The target was a protein-serine/threonine phosphatase from a bony vertebrate, possibly a single domain of the full protein. Its binding site spanned strands, loops and helices, with aromatic side chains lying among acidic and basic ones.

Target sequence: MESSVITQVRKEDVQLSSKTAQEKSSPKKPRSPKLFKALFCCLQAQDVLRPPPATQDASLQSEDSGLVATTLGPRLLPEMTVQDQGKICVVIDLDETLVHSSFKPISNADFIVPVEIEGTTHQVYVLKRPHVDVFLQRMGELFECVLFTASLAKYADPVTDRLDQRRVFRTRLFRESCVFHQGCYVKDLSRLGRELSKTLILDNSPASYIFHPENAVPVLSWFDDHEDAELLNLLPIFEELSRAEDIYSGLGQMRAP

The starting design was a 63-residue minibinder that met this site with its first and third helices.

Starting sequence: MDKSDAFLFLGLAMKRAYHSGDAEELRRVAERAARVLPEEDAAYIERRVRALLEEVERRARRR

Co-folded model of the target and the binder:
């Protein structure tokens, strides 16, 4: 009896996901401009998609990226644990993807972290994106999850300690692990020490993954919308990707009309 | 002066200003970043401020 329900859900997943994403708008315009603006803000400012300059990083990325130990320089991740063997690695952003933080005192903050800045302790008020706890729990079951943020550890560690109480993230990477390129901090997946064909990135900023746009699952930037369902809507996509032989074929089928 | 601390502070101040719709404070963040941050961090903050300013101003004109 439950098998027919599961079968129906699988057959309709792609249609329901795209239909839900398309059909939920009551207001005529507000949702699209914020999403697309936030996704492209760094690209617009820098025009990073223009014809390639002579960059050494790009040439190194095109060389043997599928081979073991093909990266030049130290790997960002330790060896994969036995528990995670065979899993796809997912790099996940923190700010405006899972949480939104600021100095603005708000009475409905989910938690507050003290951060010492220039000798003074500041209170950082943190809002959690709706459904983030369920999302992270499921992602940790399906993937090797890695936090990768352009933020500093002094801020991002205590925020992640409060957010990730189940220890879903195996590793945390911070700004010093990013590559600065044309005004953006880029999360260069070729430096992780994982096969790119089994690596995904979830980040609200396309500038973060300009070296590997084919590995990205885009996500809307989040600030404070309590009705946001983006993380729930992403779970069926990640469920399907977790079973893919490689992520390029999996993502390509999802983008096909 | 601790340049990492300044980067973190200005990034969080930028988010506060954006959340509040405060275009003047966004501009002040970019000006301070240019004075106190290393060139790469200042460029990063300036770019993010520029994009956020366009969104704040677009929202204000729509209303």
């Amino acid at each position: 009896m439950e098998s027919s329900v599961i079968t129906q859900v699988r057959k309709e997943d792609v249609q329901l996901s795209s239909k839900t994403a398309q059909e939920k708008s009551s207001p005529k315009k507000p949702r699209s401009p914020k999403l697309f603006k936030a996704l492209f803000c760094c690209l617009q400012a820098q025009d990073v998609l223009r014809p390639p300059p002579a960059t050494q990083d790009a040439s190194l990325q095109s060389e043997d990226s599928g081979l073991v130990a093909t990266t030049l320089g130290p790997r960002l991740l330790p060896e994969m644990t036995v528990q995670d063997q065979g899993k796809i690695c997912v790099v996940i952003d923190l700010d405006e993807t899972l949480v939104h933080s600021s100095f603005k005192p708000i009475s409905n903050a989910d938690f507050i972290v003290p951060v010492e800045i220039e000798g003074t302790t500041h209170q950082v008020y943190v809002l959690k994106r709706p459904h983030v706890d369920v999302f992270l729990q499921r992602m940790g079951e399906l993937f090797e999850c890695v936090l990768f943020t352009a933020s500093l550890a002094k801020y991002a560690d205590p925020v992640t300690d409060r957010l990730d109480q189940r220890r879903v993230f195996r590793t945390r990477l911070f700004r010093e692990s990013c590559v600065f390129h044309q005004g953006c901090y880029v999360k260069d997946l070729s430096r992780l020490g994982r096969e790119l064909s089994k690596t995904l990135i979830l980040d609200n900023s396309p500038a973060s993954y300009i070296f590997h746009p084919e590995n990205a699952v885009p996500v809307l930037s989040w600030f404070d919308d309590h009705e946001d369902a983006e993380l729930l809507n992403l779970l069926p996509i990640f469920e399907e990707l977790s079973r893919a032989e490689d992520i390029y074929s999996g993502l390509g089928q999802m983008r096909a009309p | 002066m601790d340049k990492s601390d300044a980067f973190l502070f200005l990034g969080l101040a930028m988010k506060r200003a954006y959340h509040s719709g405060d275009a003047e404070e966004l501009r002040r963040v970019a000006e301070r970043a240019a004075r106190v941050l290393p060139e790469e961090d200042a460029a990063y903050i300036e770019r993010r401020v520029r994009a956020l300013l366009e969104e704040v101003e677009r929202r204000a004109r729509r209303r």

The structures and binding effects described here were computed, so they are presumably sensible estimates, but none was measured. Each step mutated the best design so far, called the reference.

## Step 1: A43Q

Binder A43, in helix 3, only grazed target F180. With A43Q, the design was a far better predicted binder and became the reference. The pose shifted and the glutamine rested against F180, probably because its longer side chain spanned a gap that a methyl group could not.

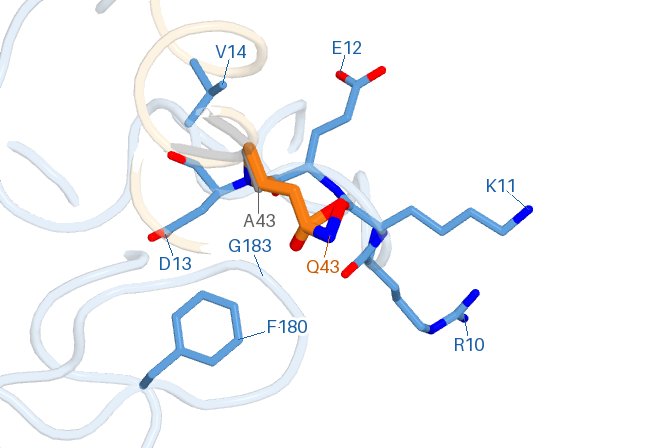
A43Q near target F180 and G183, with the old side chain gray, the new one orange and target residues blue. These views use one predicted model apiece and draw its polar contacts as dashes; the text counts only contacts that most of the models share.

## Step 2: E46D/L52M/E54Y

These mutations changed three helix 3 residues that had no lasting contact with the target. The variant came out far behind in the prediction and was discarded. The new residues found no steady partners either, while a shift in pose cost binder D5, F9 and K15 their packing on target E118, H122 and H100, respectively. The harm therefore seemed indirect.

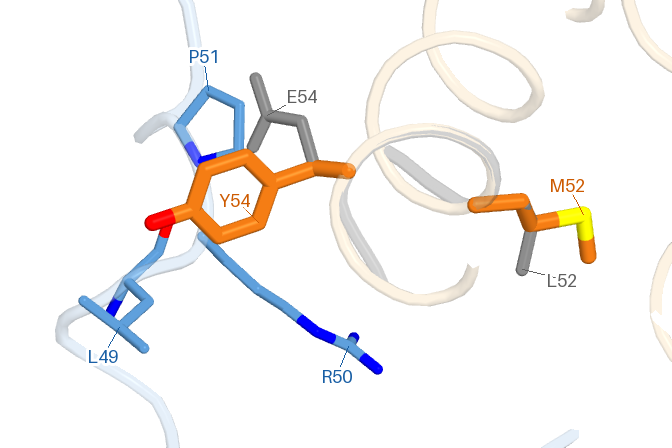
E54Y and L52M, with target L49, R50 and P51.

## Step 3: R16K/D41H/E46D

Binder R16, in helix 1, lay against target F103 and K104. In helix 3, D41 formed a salt bridge with target R175 and a hydrogen bond to Y185, while binder E46 had no regular partner. The predicted loss was large, and the reference stood. The variant could not be placed reliably on the target. Losing the carboxylate that paired with R175 was a plausible cause, although D41H was not tested alone.

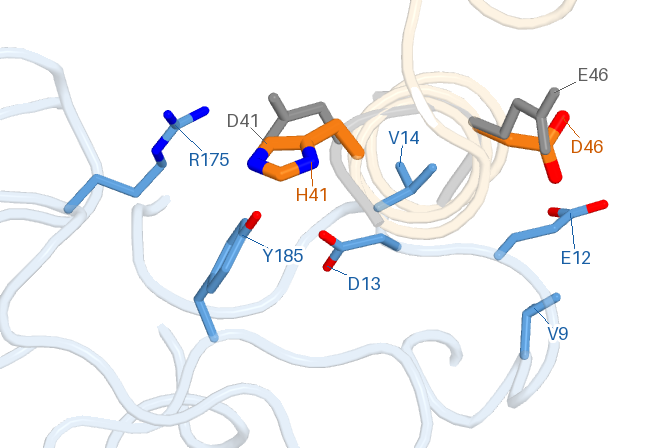
D41H and E46D laid onto the reference pose, with target R175 and Y185.

## Step 4: K15E/Q43R/A51L

In helix 1, binder K15 made salt bridges to target D95 and E96 and touched H100 and S102. Binder Q43 rested on target F180, and binder A51 had no steady contact. The combination was far inferior by the score and was dropped. No dependable pose emerged. A glutamate facing two acids would be expected to repel them, though the other mutations may have contributed.

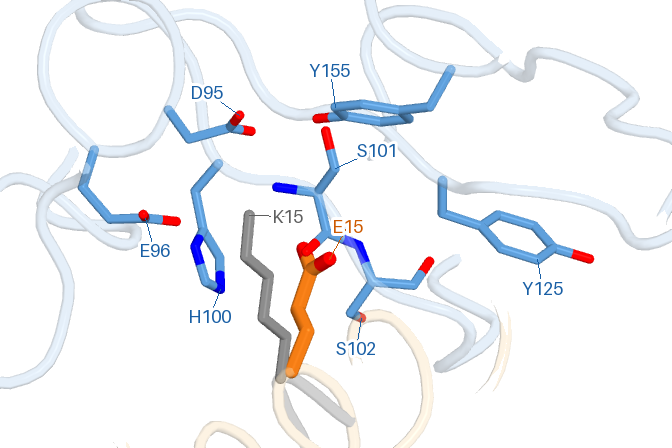
K15E laid onto the reference pose, near target D95, E96, H100 and S102.

## Step 5: D2P/F7L/R48H

Binder D2, in the opening loop, made a backbone hydrogen bond to target E118. F7 in helix 1 packed against target L152 and R175, and R48 in helix 3 paired with target E96. Mutating all three gave a much poorer predicted binder, which was not kept. Its placement was uncertain, and any of the changes could have been responsible: proline lacks a backbone NH, leucine offers less surface than phenylalanine, and histidine is mostly uncharged.

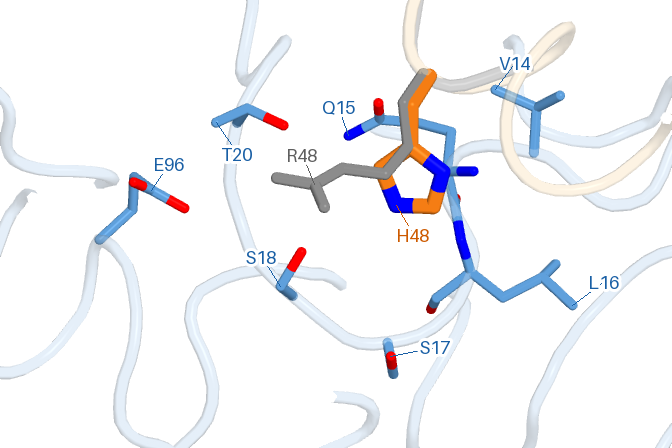
R48H laid onto the reference pose, with target E96, L16 and T20.

## Step 6: F7Y/L12F/R16D

Along helix 1, binder F7 touched target L152 and R175, binder L12 touched target F103 and V124, and binder R16 touched target F103 and K104. The modelled interface improved, and this variant, still carrying Q43, became the reference.

The binder adopted a different pose. Y7 kept the old ring's partners, reached target Y185 and hydrogen-bonded to the backbone of A150. F12 lay against target S101, F103 and Y155, while D16 hydrogen-bonded to target S102 and touched K104. The added hydroxyl, a ring among aromatic neighbors and the removal of a positive charge beside a lysine could all have helped.

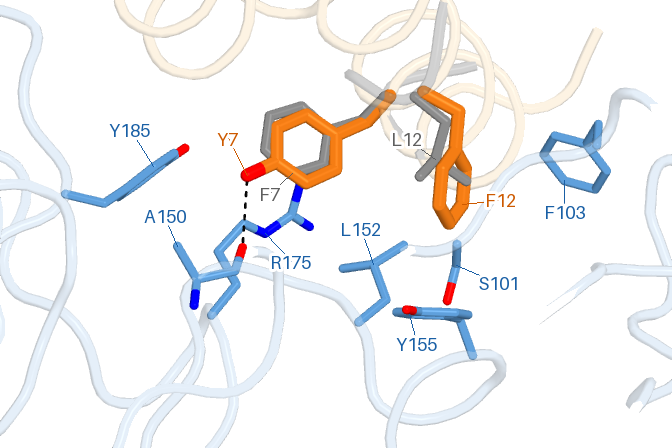
F7Y and L12F among target F103, A150, L152, Y155, R175 and Y185.

## Step 7: Q43N

Binder Q43, which leaned on target F180, was shortened by one methylene group. A large predicted loss followed, so glutamine stayed. In the shifted pose, asparagine only brushed target F180 and G183, and a salt bridge gained between binder K15 and target D95 did not compensate. As with alanine, the side chain was probably too short.

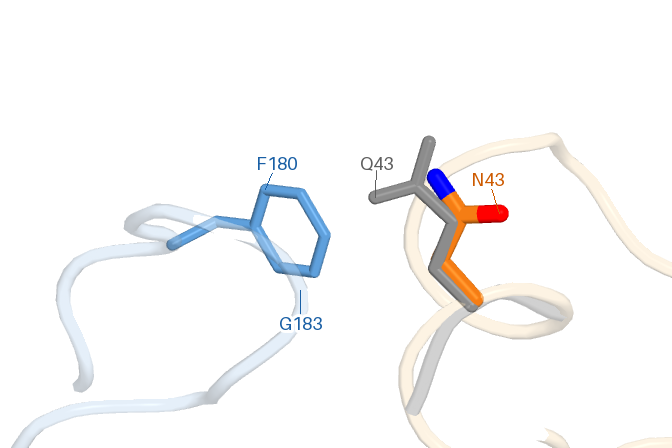
Q43N beside target F180 and G183.

## Step 8: E55H

Binder E55, late in helix 3, had no consistent target partner. Histidine left the prediction about level, and the reference was retained. The pose shifted and H55 met target V48, a contact that apparently added little.

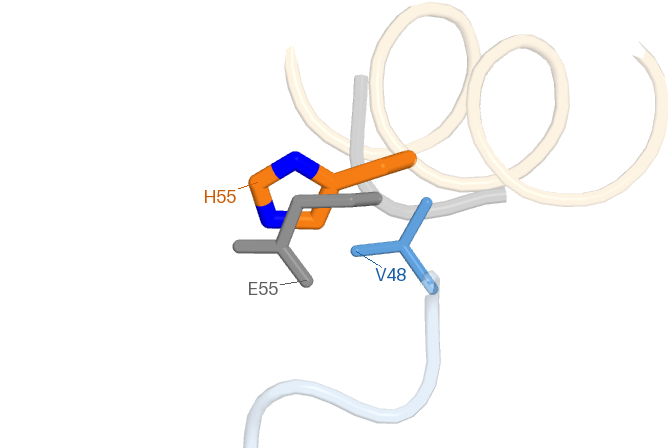
E55H with target V48.

## Step 9: A51I

This mutation enlarged binder A51, a helix 3 residue without a steady contact. By the score the two designs were about equal, and alanine was kept. The pose moved, but isoleucine also found no lasting partner, suggesting that its bulk went unused.

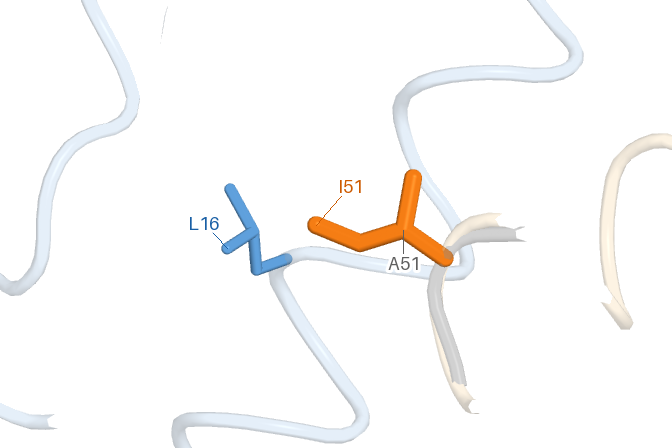
A51I with target L16.

## Step 10: S4D/F9Y/E55H

In helix 1, binder S4 skimmed target L152 and binder F9 packed against target F103, while binder E55 was unengaged. There was no clear predicted gain or loss, and the reference stood.

In the shifted pose, D4 touched target L152 and formed a salt bridge with R175, Y9 stayed on target F103, and H55 met target T7 and R10. Binder F12 and K15 also gained target S102 and D95, respectively. These additions did not explain the flat result.

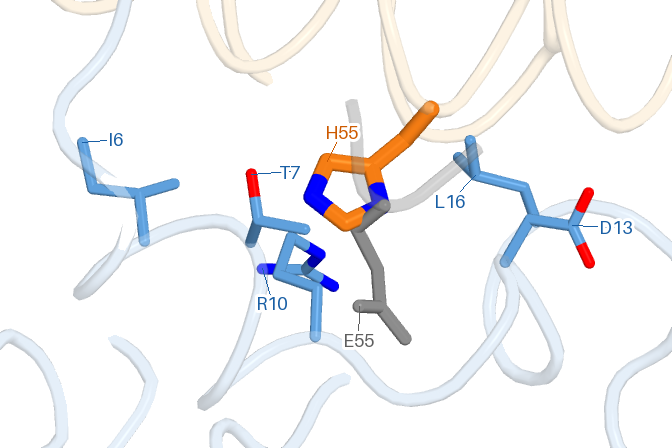
E55H near target T7 and R10.

## Step 11: Y7I

Binder Y7 hydrogen-bonded to the backbone of target A150 and packed against L152, R175 and Y185. With isoleucine the modelled interface deteriorated, so tyrosine was retained. I7 held only target L152, although the shifted pose added contacts for binder L8, F12 and K15. A short, branched side chain presumably could not replace the ring's reach or the hydroxyl's bond.

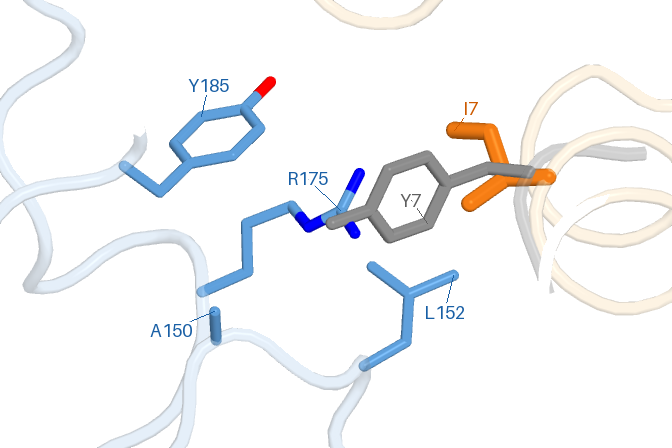
Y7I with target A150, L152, R175 and Y185.

## Step 12: F9Y/D41A/R61E

Binder F9 touched target F103, binder D41 bonded to target R175 and Y185, and R61, near the end of helix 3, had no steady partner. The variant was far inferior by the score and was set aside.

Y9 touched target F103 and I117, but A41 lost the salt bridge and scarcely reached Y185. As the pose shifted, binder Q43 also left target F180. Together with step 3, this suggested a need for the aspartate, without isolating its effect.

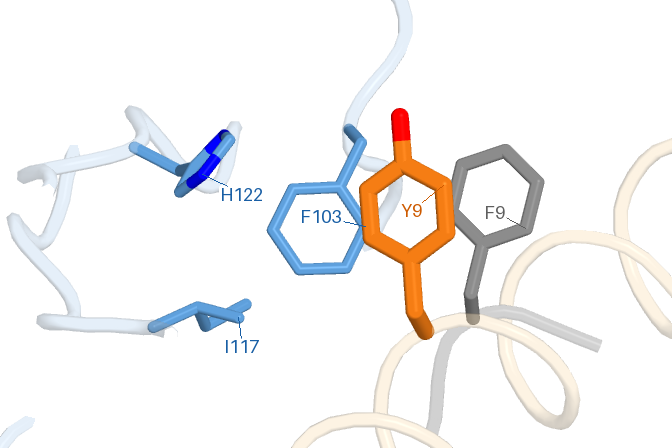
F9Y with target F103, I117 and H122.

## Step 13: F9Y/G21P/E40D

Binder F9 lay on target F103, binder G21 sat in a loop without stable contacts, and E40 in helix 3 packed against target F180. This design came out far behind in the prediction and was not carried forward.

Y9 kept its partner, but neither D40 nor Q43 held F180 in the shifted pose. Binder Y7 lost its bond to target A150, and binder K15 lost packing on target E96 while gaining a salt bridge to D95. The shorter acid, a loop stiffened by proline, or both might have displaced the helices.

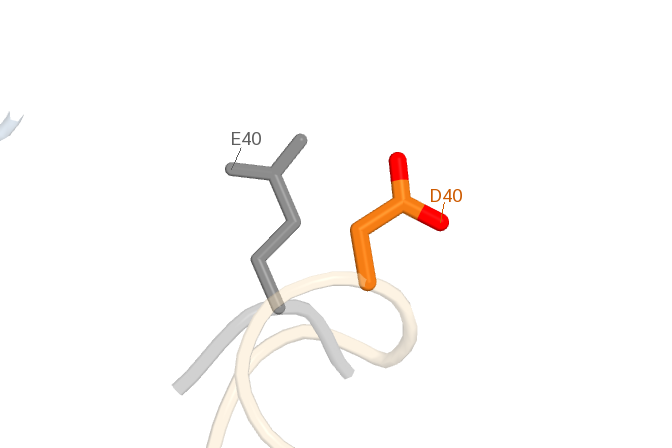
E40D, with no target residue near enough to be drawn.

## Step 14: K15R/E24N/E40K

Binder K15 paired with target E96, E24 in helix 2 had no regular contact, and binder E40 rested on target F180. The modelled interface deteriorated sharply, leaving the reference in place.

R15 kept the salt bridge and K40 still touched F180. However, the pose shifted: binder Y7 lost target A150 and Y185, and binder Q43 lost F180, although binder L8 gained target L152. The mutations may have preserved their own contacts at the expense of others.

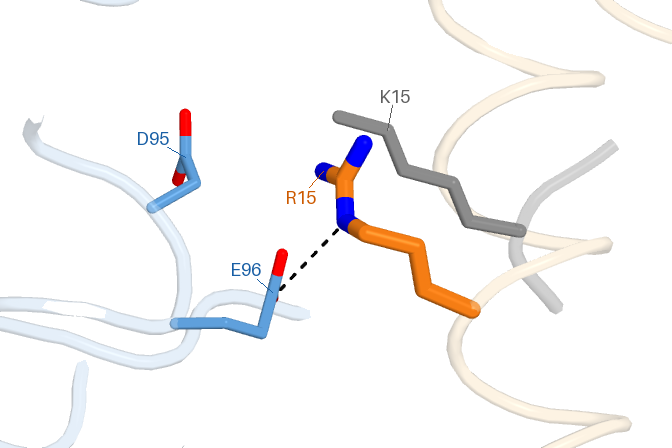
K15R near target D95 and E96.

## Step 15: F9Y

Here binder F9, which contacted target F103, was mutated alone. Predicted binding was essentially unchanged, and phenylalanine stayed. Tyrosine held F103 despite a shift in pose, so either ring seemed adequate. The losses in steps 12 and 13 therefore probably arose from the accompanying mutations.

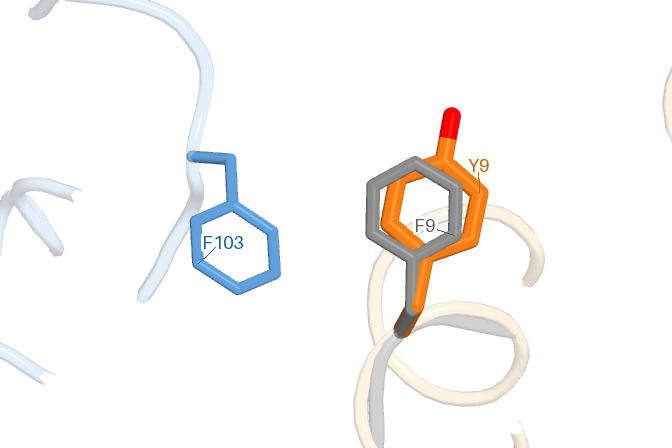
F9Y beside target F103.

## The resulting design

The best design came from step 6 and carried F7Y/L12F/R16D/A43Q. It was a far better predicted binder than the start, and its interface was modelled with confidence.

Final sequence: MDKSDAYLFLGFAMKDAYHSGDAEELRRVAERAARVLPEEDAQYIERRVRALLEEVERRARRR

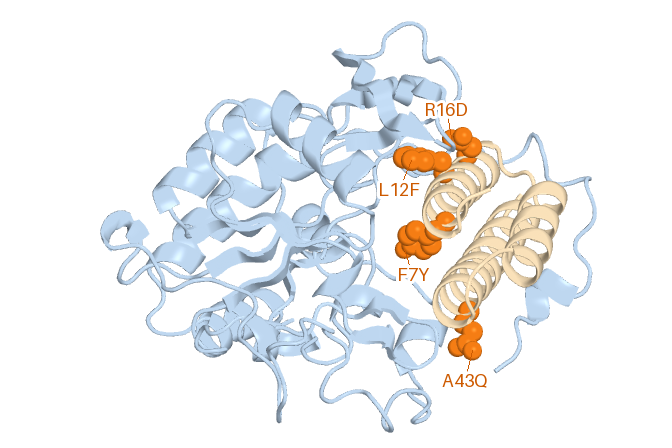
The final complex, with the target pale blue, the binder pale orange and the side chains changed by F7Y/L12F/R16D/A43Q as orange spheres.

## What the target wanted

On binder helix 1, the predictions favored aromatic packing flanked by polar pairs. Tyrosine suited position 7, where it reached both the target backbone at A150 and the surrounding side chains. F12, against target F103 and Y155, and D16, beside target S102 and K104, were supported only as a group with Y7. Position 9 accepted phenylalanine or tyrosine. Binder K15 and D5 supplied opposite charges for target E96 and K154, respectively, though D5 was never varied.

On helix 3, the predictions most clearly favored glutamine at position 43, long enough to reach target F180. Combined mutations also argued for keeping binder E40 against that ring and binder D41 against target R175 and Y185. Binder L8, Y18, H19, Y44 and R47 made further contacts but went untested.

The predictions disfavored shortening residue 43 or replacing the ring at 7 and, less certainly, removing the acid at 41 or reversing the charge at 15. Extra bulk at 51 and new contacts at 55 brought no predicted gain.